The chemical problem at this site is that greasy and polar groups sit side by side. A binder has to cover valines, prolines and a tyrosine while finding partners for the charges and backbone groups it takes out of water. The target was a halobacterial output domain-containing protein from Halorientalis, and the binder an antibody Fv. Every structure and binding effect described here was computed, not measured.

Target sequence: MADESISYALVRKVAAEKEVDPAALTPLHDVIDPDALESMFDDTGGSVLRNGHVSFDYEGFTVEIDHERSVSLRANHDDG

Starting Fv: VH: EVTLKESGPALVKPTQTLTLTCTFSGFSLSTFGIAVGWIRQPPGKALEWLANINWNGIKRYNPSLKNRLTISKDTSKNQVVLTMTNMDPVDTATYYCARRDLNAFDVWGQGTMVTVSS VL: DIQMTQSPSSLSASVGDRVTITCLASEDVLNVLAWYQQKPGKAPKLLIYAASTLQSGVPSRFSGSGSGTDYTLTISSLQPEDFATYYCQQNFMTPLTFGGGTKVEIK

The predicted pose of the binder on its target:
């Protein structure tokens, strides 16, 4: 999928869920290295996440990204 | 009133390590969402971001500087320290520290000129 | 890396003129864009953040607009104190990057 970068997809998904302008969100680079995140999925030899996923907290969600670049959000109970 | 001030040597020889200290007041680097960053500007040229350290201790560096940078903070002293190794004459610049809030560097120090020369 | 291209690199204008400065990002920066003013020998000063939000204490003759990759700073009626160099900067993705600057000079 030569689609939107993971960082873009993630930020847009969170902004849409919270109904805010993306510029109102905590910078993604405060939470995770966006370049490192992108490079894990832009390897020309394929994804390095064969059977795993990347998981981290952002804007009150647990973010999970699987080896097929699918972004999932799960709301945290503390709304943190 | 929020202020930041850069301190360090004005002259550094090639290959030496530069250590710059940002001393700030009027805010805490423990406050959610706050970061302190370093930006440099060679004479007559554009601004270049070097590094950030934020309230939760996460550090980010400009990758073009090939791991020459180390940033740290001492929250009890209201200080942020930047170390840059293997200085070269092309690194001659004014070095600024600045607070980042709301996705922008909203308060800047006055800057300190660092000349790298034999 | 997201490159920021400012144009023009310099311009000459008279007091009272409307001045427009353009900033093009190589990728969408989702409005996470700031504008700074810098006078000779001084530190940059924040004017606009989030593409269009005016920083406290900045005169209303300054405005920011745009979205996606195309952003604009406008000075509606240039004043003597506005002769300076202006920089855009994206804070969406590291490395954080500045435009090359636009020097506004008196005609």
């Amino acid at each position: 999928m030569a689609d939107e970068s993971i960082s873009y997809a993630l930020v847009r998904k969170v902004a849409a869920e919270k109904e805010v302008d993306p510029a109102a969100l905590t910078p993604l680079h405060d939470v995770i290295d966006p370049d490192a995140l992108e490079s894990m999925f832009d390897d020309t030899g394929g994804s390095v996440l064969r059977n795993g996923h990347v998981s981290f907290d952002y804007e009150g969600f647990t973010v999970e990204i699987d080896h097929e670049r699918s972004v999932s959000l799960r709301a945290n109970h503390d709304d943190g | 009133e929020v202020t930041l001030k850069e301190s360090g040597p004005a002259l550094v020889k090639p290959t030496q390590t530069l250590t710059l200290t940002c001393t700030f007041s009027g805010f805490s680097l423990s406050t959610f969402g706050i970061a302190v960053g370093w930006i440099r500007q060679p004479p007559g040229k554009a601004l270049e971001w070097l590094a950030n350290i934020n309230w939760n201790g996460i550090k980010r560096y400009n990758p073009s500087l090939k791991n020459r940078l180390t940033i740290s903070k001492d929250t009890s002293k209201n200080q942020v320290v930047l170390t840059m190794t293997n200085m070269d004459p092309v690194d001659t610049a004014t070095y600024y520290c600045a607070r980042r809030d709301l996705n922008a560097f909203d308060v800047w120090g006055q800057g300190t000129m660092v000349t790298v020369s034999s | 890396d997201i490159q920021m291209t400012q144009s023009p690199s310099s311009l000459s204008a008279s007091v009272g003129d409307r001045v427009t400065i353009t900033c093009l990002a190589s990728e969408d920066v989702l409005n996470v864009l700031a504008w700074y003013q810098q006078k000779p020998g001084k530190a940059p000063k924040l004017l606009i953040y989030a593409a269009s939000t005016l920083q406290s204490g900045v005169p209303s003759r300054f405005s920011g607009s745009g979205s996606g990759t195309d952003y604009t700073l406008t000075i509606s009626s240039l004043q003597p104190e506005d002769f300076a160099t202006y920089y855009c900067q994206q804070n969406f993705m590291t490395p954080l990057t500045f435009g090359g600057g636009t020097k506004v000079e008196i005609k």

H: and L: mark the binder's heavy and light chains, numbered sequentially rather than by an antibody scheme; target residues have no prefix. Initially, the heavy chain mainly faced the stretch from Ala23 to Asp33, while the light chain covered the helix bearing Tyr8, Val11 and Arg12 and reached His29. Each design was made from the incumbent, the best one up to that point.

## Design 1: CDR-H1 and CDR-H2

With H:Phe32→Met/H:Arg60→Pro, predicted engagement of the target waned sharply. The phenylalanine had only grazed Thr26, but the arginine had hydrogen-bonded to the backbone of His29 and Ile32 and rested against Asp33. The variant could not be placed reliably. Proline cannot donate those bonds and may distort the loop, making it the likelier culprit, though the mutations were not separated.

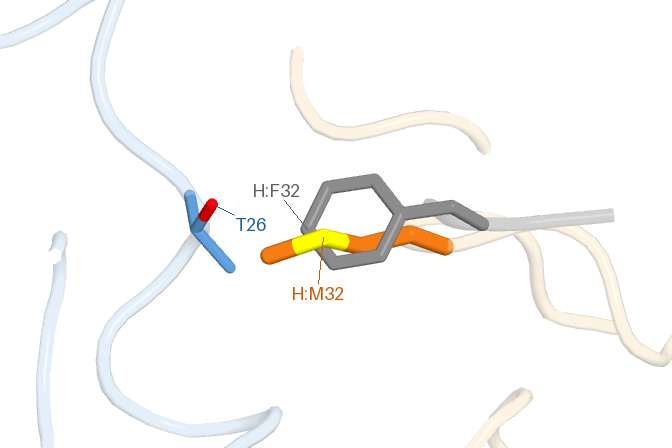
H:Phe32→Met near Thr26, overlaid on the incumbent's pose, with the old side chain gray, the new one orange and target residues blue. Here and below, any dashes link polar atoms that lie close in one sampled model; some don't hold up in repeat predictions, and the text doesn't count them.

## Design 2: CDR-H2

The H:Asn54→Asp/H:Ile58→Leu variant was predicted to bind worse. The asparagine had hydrogen-bonded to the backbone of Asp30, and the isoleucine had lain against Val31. No dependable pose emerged. A carboxylate beside Asp30 would plausibly be repelled, but leucine's different branching could also have contributed.

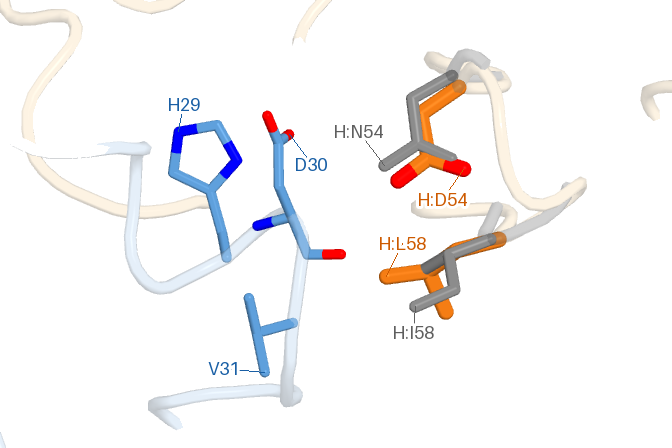
H:Asn54→Asp/H:Ile58→Leu superimposed on the incumbent's pose, beside His29, Asp30 and Val31.

## Design 3: CDR-L2

The computed outcome of L:Ala50→Tyr was a less stable complex. Alanine had made only glancing contact with Ala23, and the variant's binding geometry was uncertain. There may have been no room for a ring, but the contacts did not settle this.

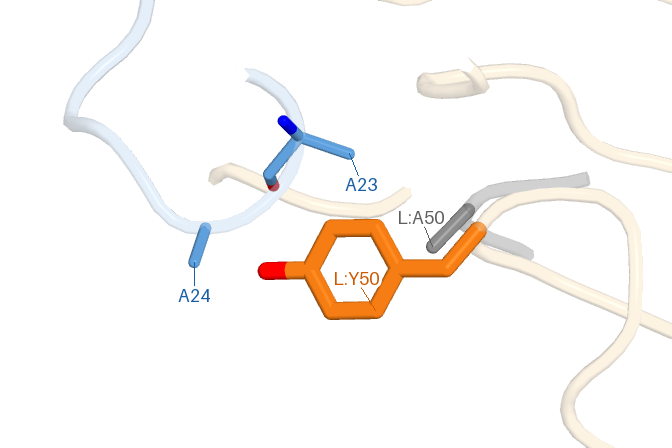
L:Ala50→Tyr overlaid on the incumbent's pose, near Ala23 and Ala24.

## Design 4: CDR-H1

With H:Gly33→Asn, modelled engagement intensified greatly. Glycine had made no consistent contact, whereas asparagine hydrogen-bonded to Thr26 in a target loop. Elsewhere, H:Asn54 gained a hydrogen bond to Asp30, H:Leu102 settled against Ala24, and L:Glu27 hydrogen-bonded to Tyr8. A short amide suits a threonine partner, and it may have steadied the wider interface. This design became the incumbent.

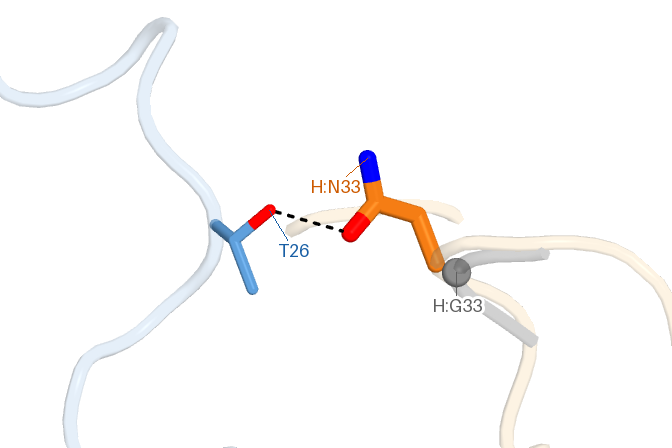
H:Gly33→Asn beside Thr26.

## Design 5: CDR-H2

The H:Arg60→Glu variant was expected to bind far worse. It had no trustworthy pose, but chemistry suggested a reason. Glutamate cannot donate arginine's hydrogen bonds to the His29 and Ile32 backbone, and it would bring negative charge toward Asp33.

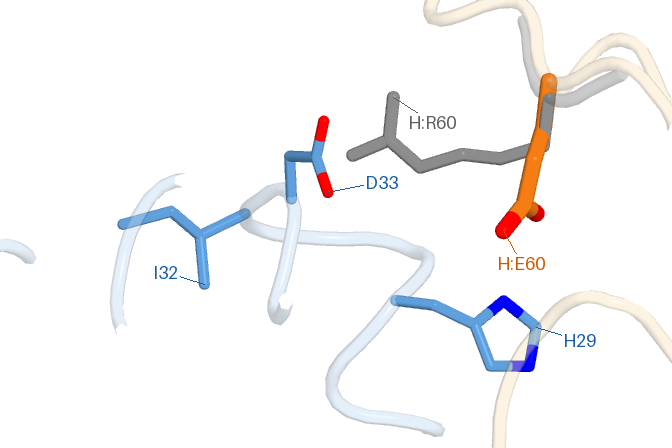
H:Arg60→Glu superimposed on the incumbent's pose, with His29, Ile32 and Asp33.

## Design 6: CDR-L1

L:Leu30→Tyr strongly destabilized the modelled complex. Leucine had nestled among Tyr8, Val11, Arg12 and Pro22. Tyrosine kept Tyr8 and Pro22 and hydrogen-bonded to Glu4, but gave up Val11 and Arg12. The L:Asp28 salt bridge to Arg12 and the H:Leu102 contact with Ala24 also disappeared. The longer, flatter side chain apparently fitted this patch too poorly for a new hydrogen bond to compensate.

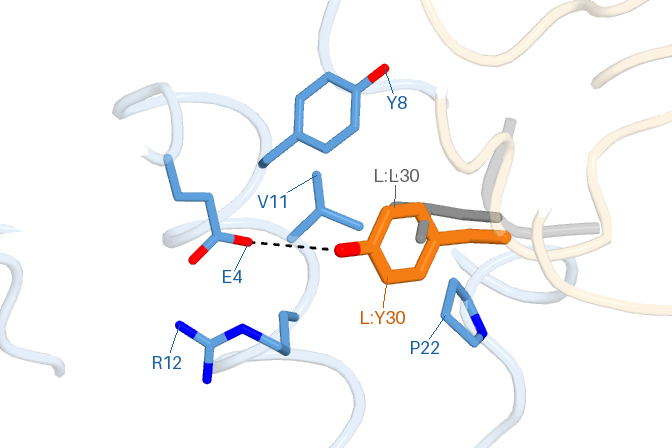
L:Leu30→Tyr among Glu4, Tyr8, Val11, Arg12 and Pro22.

## Design 7: CDR-L3

After L:Leu96→Pro, predicted engagement persisted essentially unchanged. In the incumbent, leucine only brushed His29, and proline made no lasting contact, so there was presumably little to lose. The mutation was not carried forward.

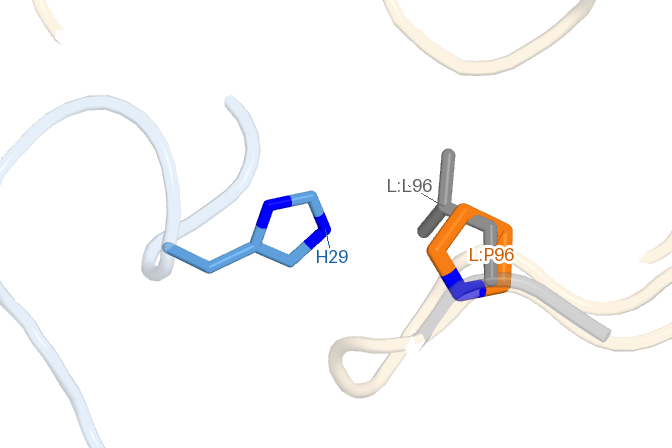
L:Leu96→Pro near His29.

## Design 8: CDR-H3 and CDR-L1

The H:Arg100→His/L:Asp28→Val variant bound far worse in the prediction. Arginine had formed a salt bridge with Asp30, and aspartate another with Arg12, along with a backbone hydrogen bond to Tyr8. The variant's placement was unresolved. Mostly neutral histidine and nonpolar valine would replace neither charge, though the cost could not be apportioned between them.

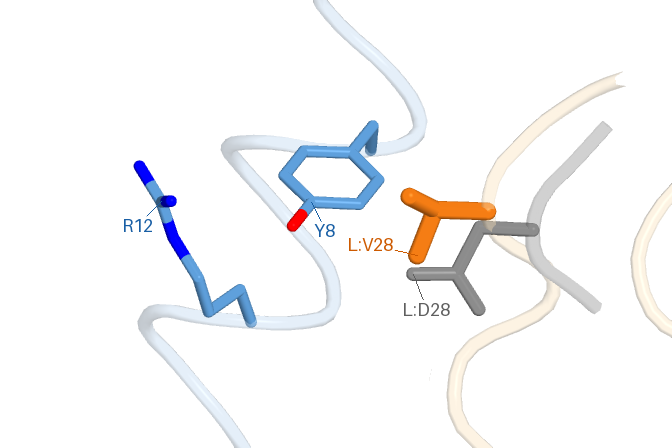
L:Asp28→Val overlaid with Tyr8 and Arg12.

## Design 9: CDR-H3

The computed outcome of H:Leu102→Val was a much less stable complex. Leucine had pressed against Ala24, while valine merely skimmed Ala23, Leu25 and Pro27. The swap looks conservative, but valine is shorter and branches nearer the backbone, so it probably lacked the reach or altered the loop's shape.

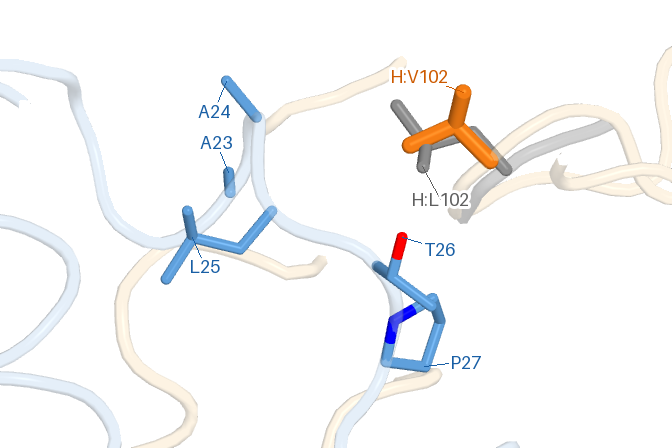
H:Leu102→Val along the target stretch from Ala23 to Pro27.

## Design 10: CDR-H1 and CDR-L3

With H:Phe32→Asn/L:Asn91→Thr, predicted engagement intensified. H:Asn32 gave up phenylalanine's faint touch on Thr26, and L:Thr91 kept the backbone hydrogen bond to His29, which L:Leu96 now also leaned against. Threonine may have adjusted CDR-L3, or shedding a little-used aromatic ring may have helped; neither was tested alone. Both mutations joined H:Asn33 in the new incumbent.

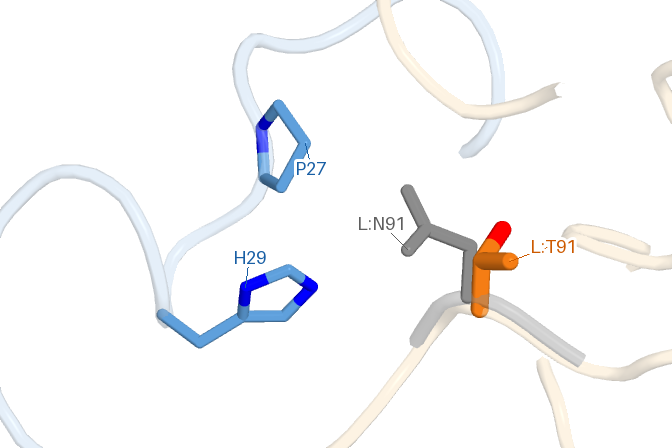
L:Asn91→Thr near Pro27 and His29.

## Design 11: CDR-H2

The H:Ile58→Tyr variant was predicted to bind worse. Tyrosine retained isoleucine's contact with Val31 and added Asp30, so lost contacts were not the explanation. One possibility is that the ring crowded Asp30 or screened it from water without offering a polar partner.

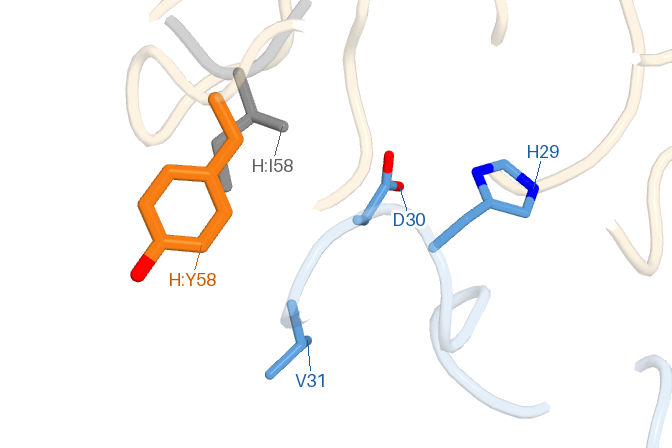
H:Ile58→Tyr beside His29, Asp30 and Val31.

## Design 12: CDR-H3 and CDR-L3

H:Asn103→Ile/L:Phe92→Leu destabilized the modelled complex. Isoleucine replaced a hydrogen bond to the Ala23 backbone with simple packing. Leucine still reached Tyr8 but lost phenylalanine's contact with Val11. Either an unpaired backbone group or poorer coverage of the helix could account for the result, which came despite L:Leu30 gaining contact with Arg12.

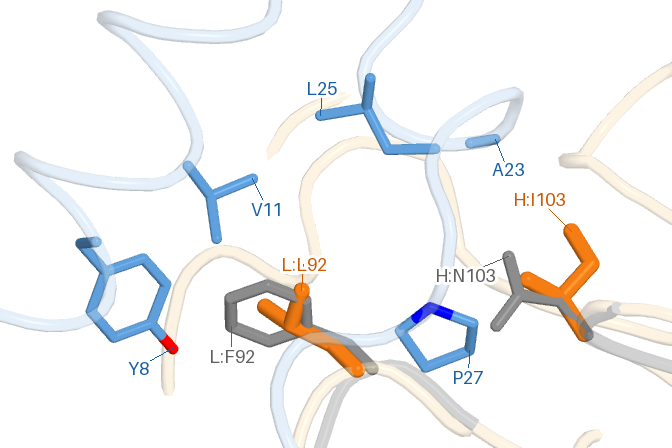
H:Asn103→Ile/L:Phe92→Leu with Tyr8, Val11, Ala23, Leu25 and Pro27.

## Design 13: CDR-H2

With H:Arg60→Val, computed engagement waned. Valine scarcely reached His29, forfeiting arginine's bonds to the target backbone and its contact with Asp33. H:Trp55 also left Thr26, although L:Leu30 picked up Arg12 and L:Met93 picked up Tyr8. Like the proline and glutamate variants, this suggested that the position needed a long hydrogen-bond donor.

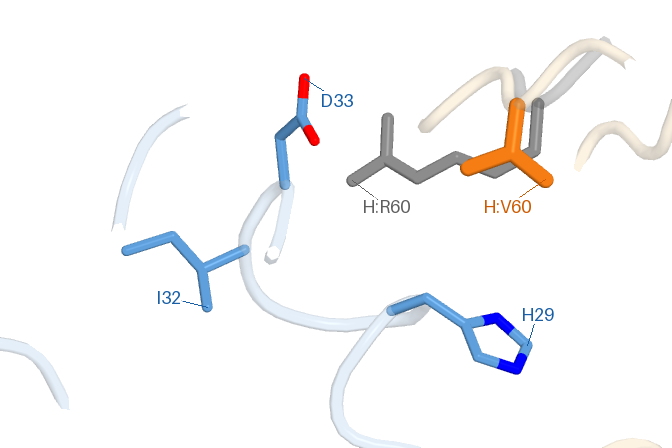
H:Arg60→Val facing His29, Ile32 and Asp33.

## Design 14: CDR-H1

The H:Asn33→Gly variant, which restored the starting residue, was expected to bind worse. The hydrogen bond to Thr26 vanished, as did the packing of H:Trp55 against Thr26 and H:Leu102 against Ala24. A hydrogen bond gained between H:Asn103 and the Leu25 backbone did not make up the difference. As in design 4, the asparagine seemed to support contacts beyond its own.

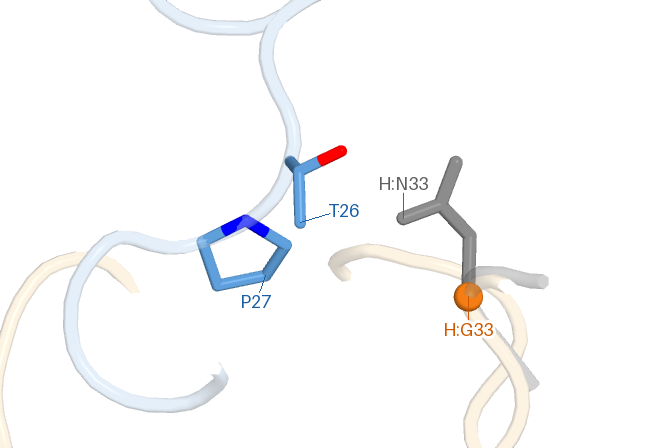
H:Asn33→Gly near Thr26 and Pro27.

## Design 15: CDR-H2 and CDR-L1

The predicted outcome of H:Ile58→Trp/L:Asp28→Leu was a greatly destabilized complex. Tryptophan touched Ile32 as well as Val31. Leucine lay against Ala2 and Tyr8, but the salt bridge to Arg12 and backbone hydrogen bond to Tyr8 were gone, as was the L:Glu27 bond to Tyr8. Trading polar pairings for grease probably hurt, and design 11 suggested that a ring at H:58 could share the blame.

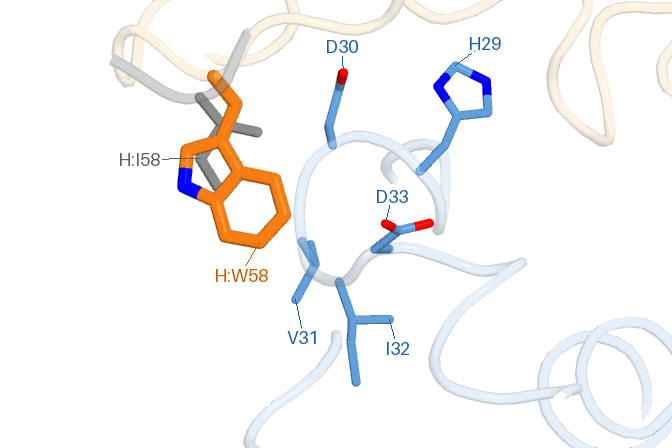
H:Ile58→Trp along the target stretch from His29 to Asp33.

## What the predictions favored

Design 10 was the best overall, with far better predicted binding than the start and a confidently modelled interface. It carried H:Phe32→Asn/H:Gly33→Asn/L:Asn91→Thr.

Final Fv: VH: EVTLKESGPALVKPTQTLTLTCTFSGFSLSTNNIAVGWIRQPPGKALEWLANINWNGIKRYNPSLKNRLTISKDTSKNQVVLTMTNMDPVDTATYYCARRDLNAFDVWGQGTMVTVSS VL: DIQMTQSPSSLSASVGDRVTITCLASEDVLNVLAWYQQKPGKAPKLLIYAASTLQSGVPSRFSGSGSGTDYTLTISSLQPEDFATYYCQQTFMTPLTFGGGTKVEIK

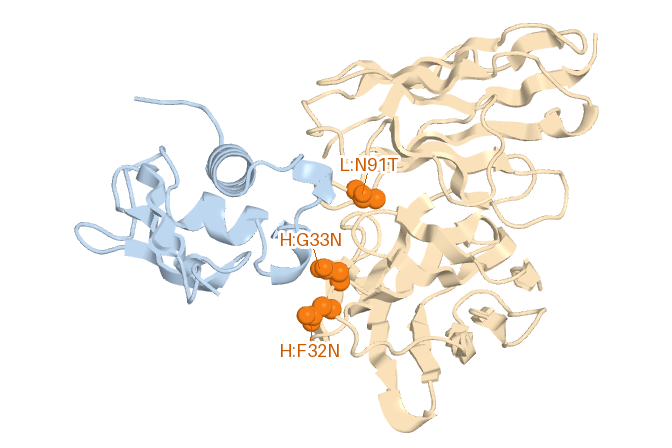
The whole final complex, with the target pale blue, the binder pale orange and side chains that differ from the start as orange spheres.

The predictions favored matched partners for the target's polar groups. The clearest cases were a short amide at H:33 for Thr26 and arginine at H:60 for the His29 and Ile32 backbone. Paired mutations gave less direct support to a positive charge at H:100 and a neutral amide at H:54 for Asp30, an acid at L:28 for Arg12, and an amide at H:103 for the Ala23 backbone.

On the nonpolar patches, they favored aliphatic side chains of the right size: leucine at L:30 against Tyr8, Val11 and Pro22, leucine at H:102 against Ala24, and isoleucine at H:58 against Val31. Phenylalanine at L:92 was a more tentative preference, and H:Asn32 and L:Thr91 were supported only as a pair. The changes to avoid, by these predictions, were bulky rings at L:30, L:50 or H:58, a shorter side chain at H:102, new acids facing Asp30 or Asp33, and nonpolar residues in place of hydrogen bonds or salt bridges.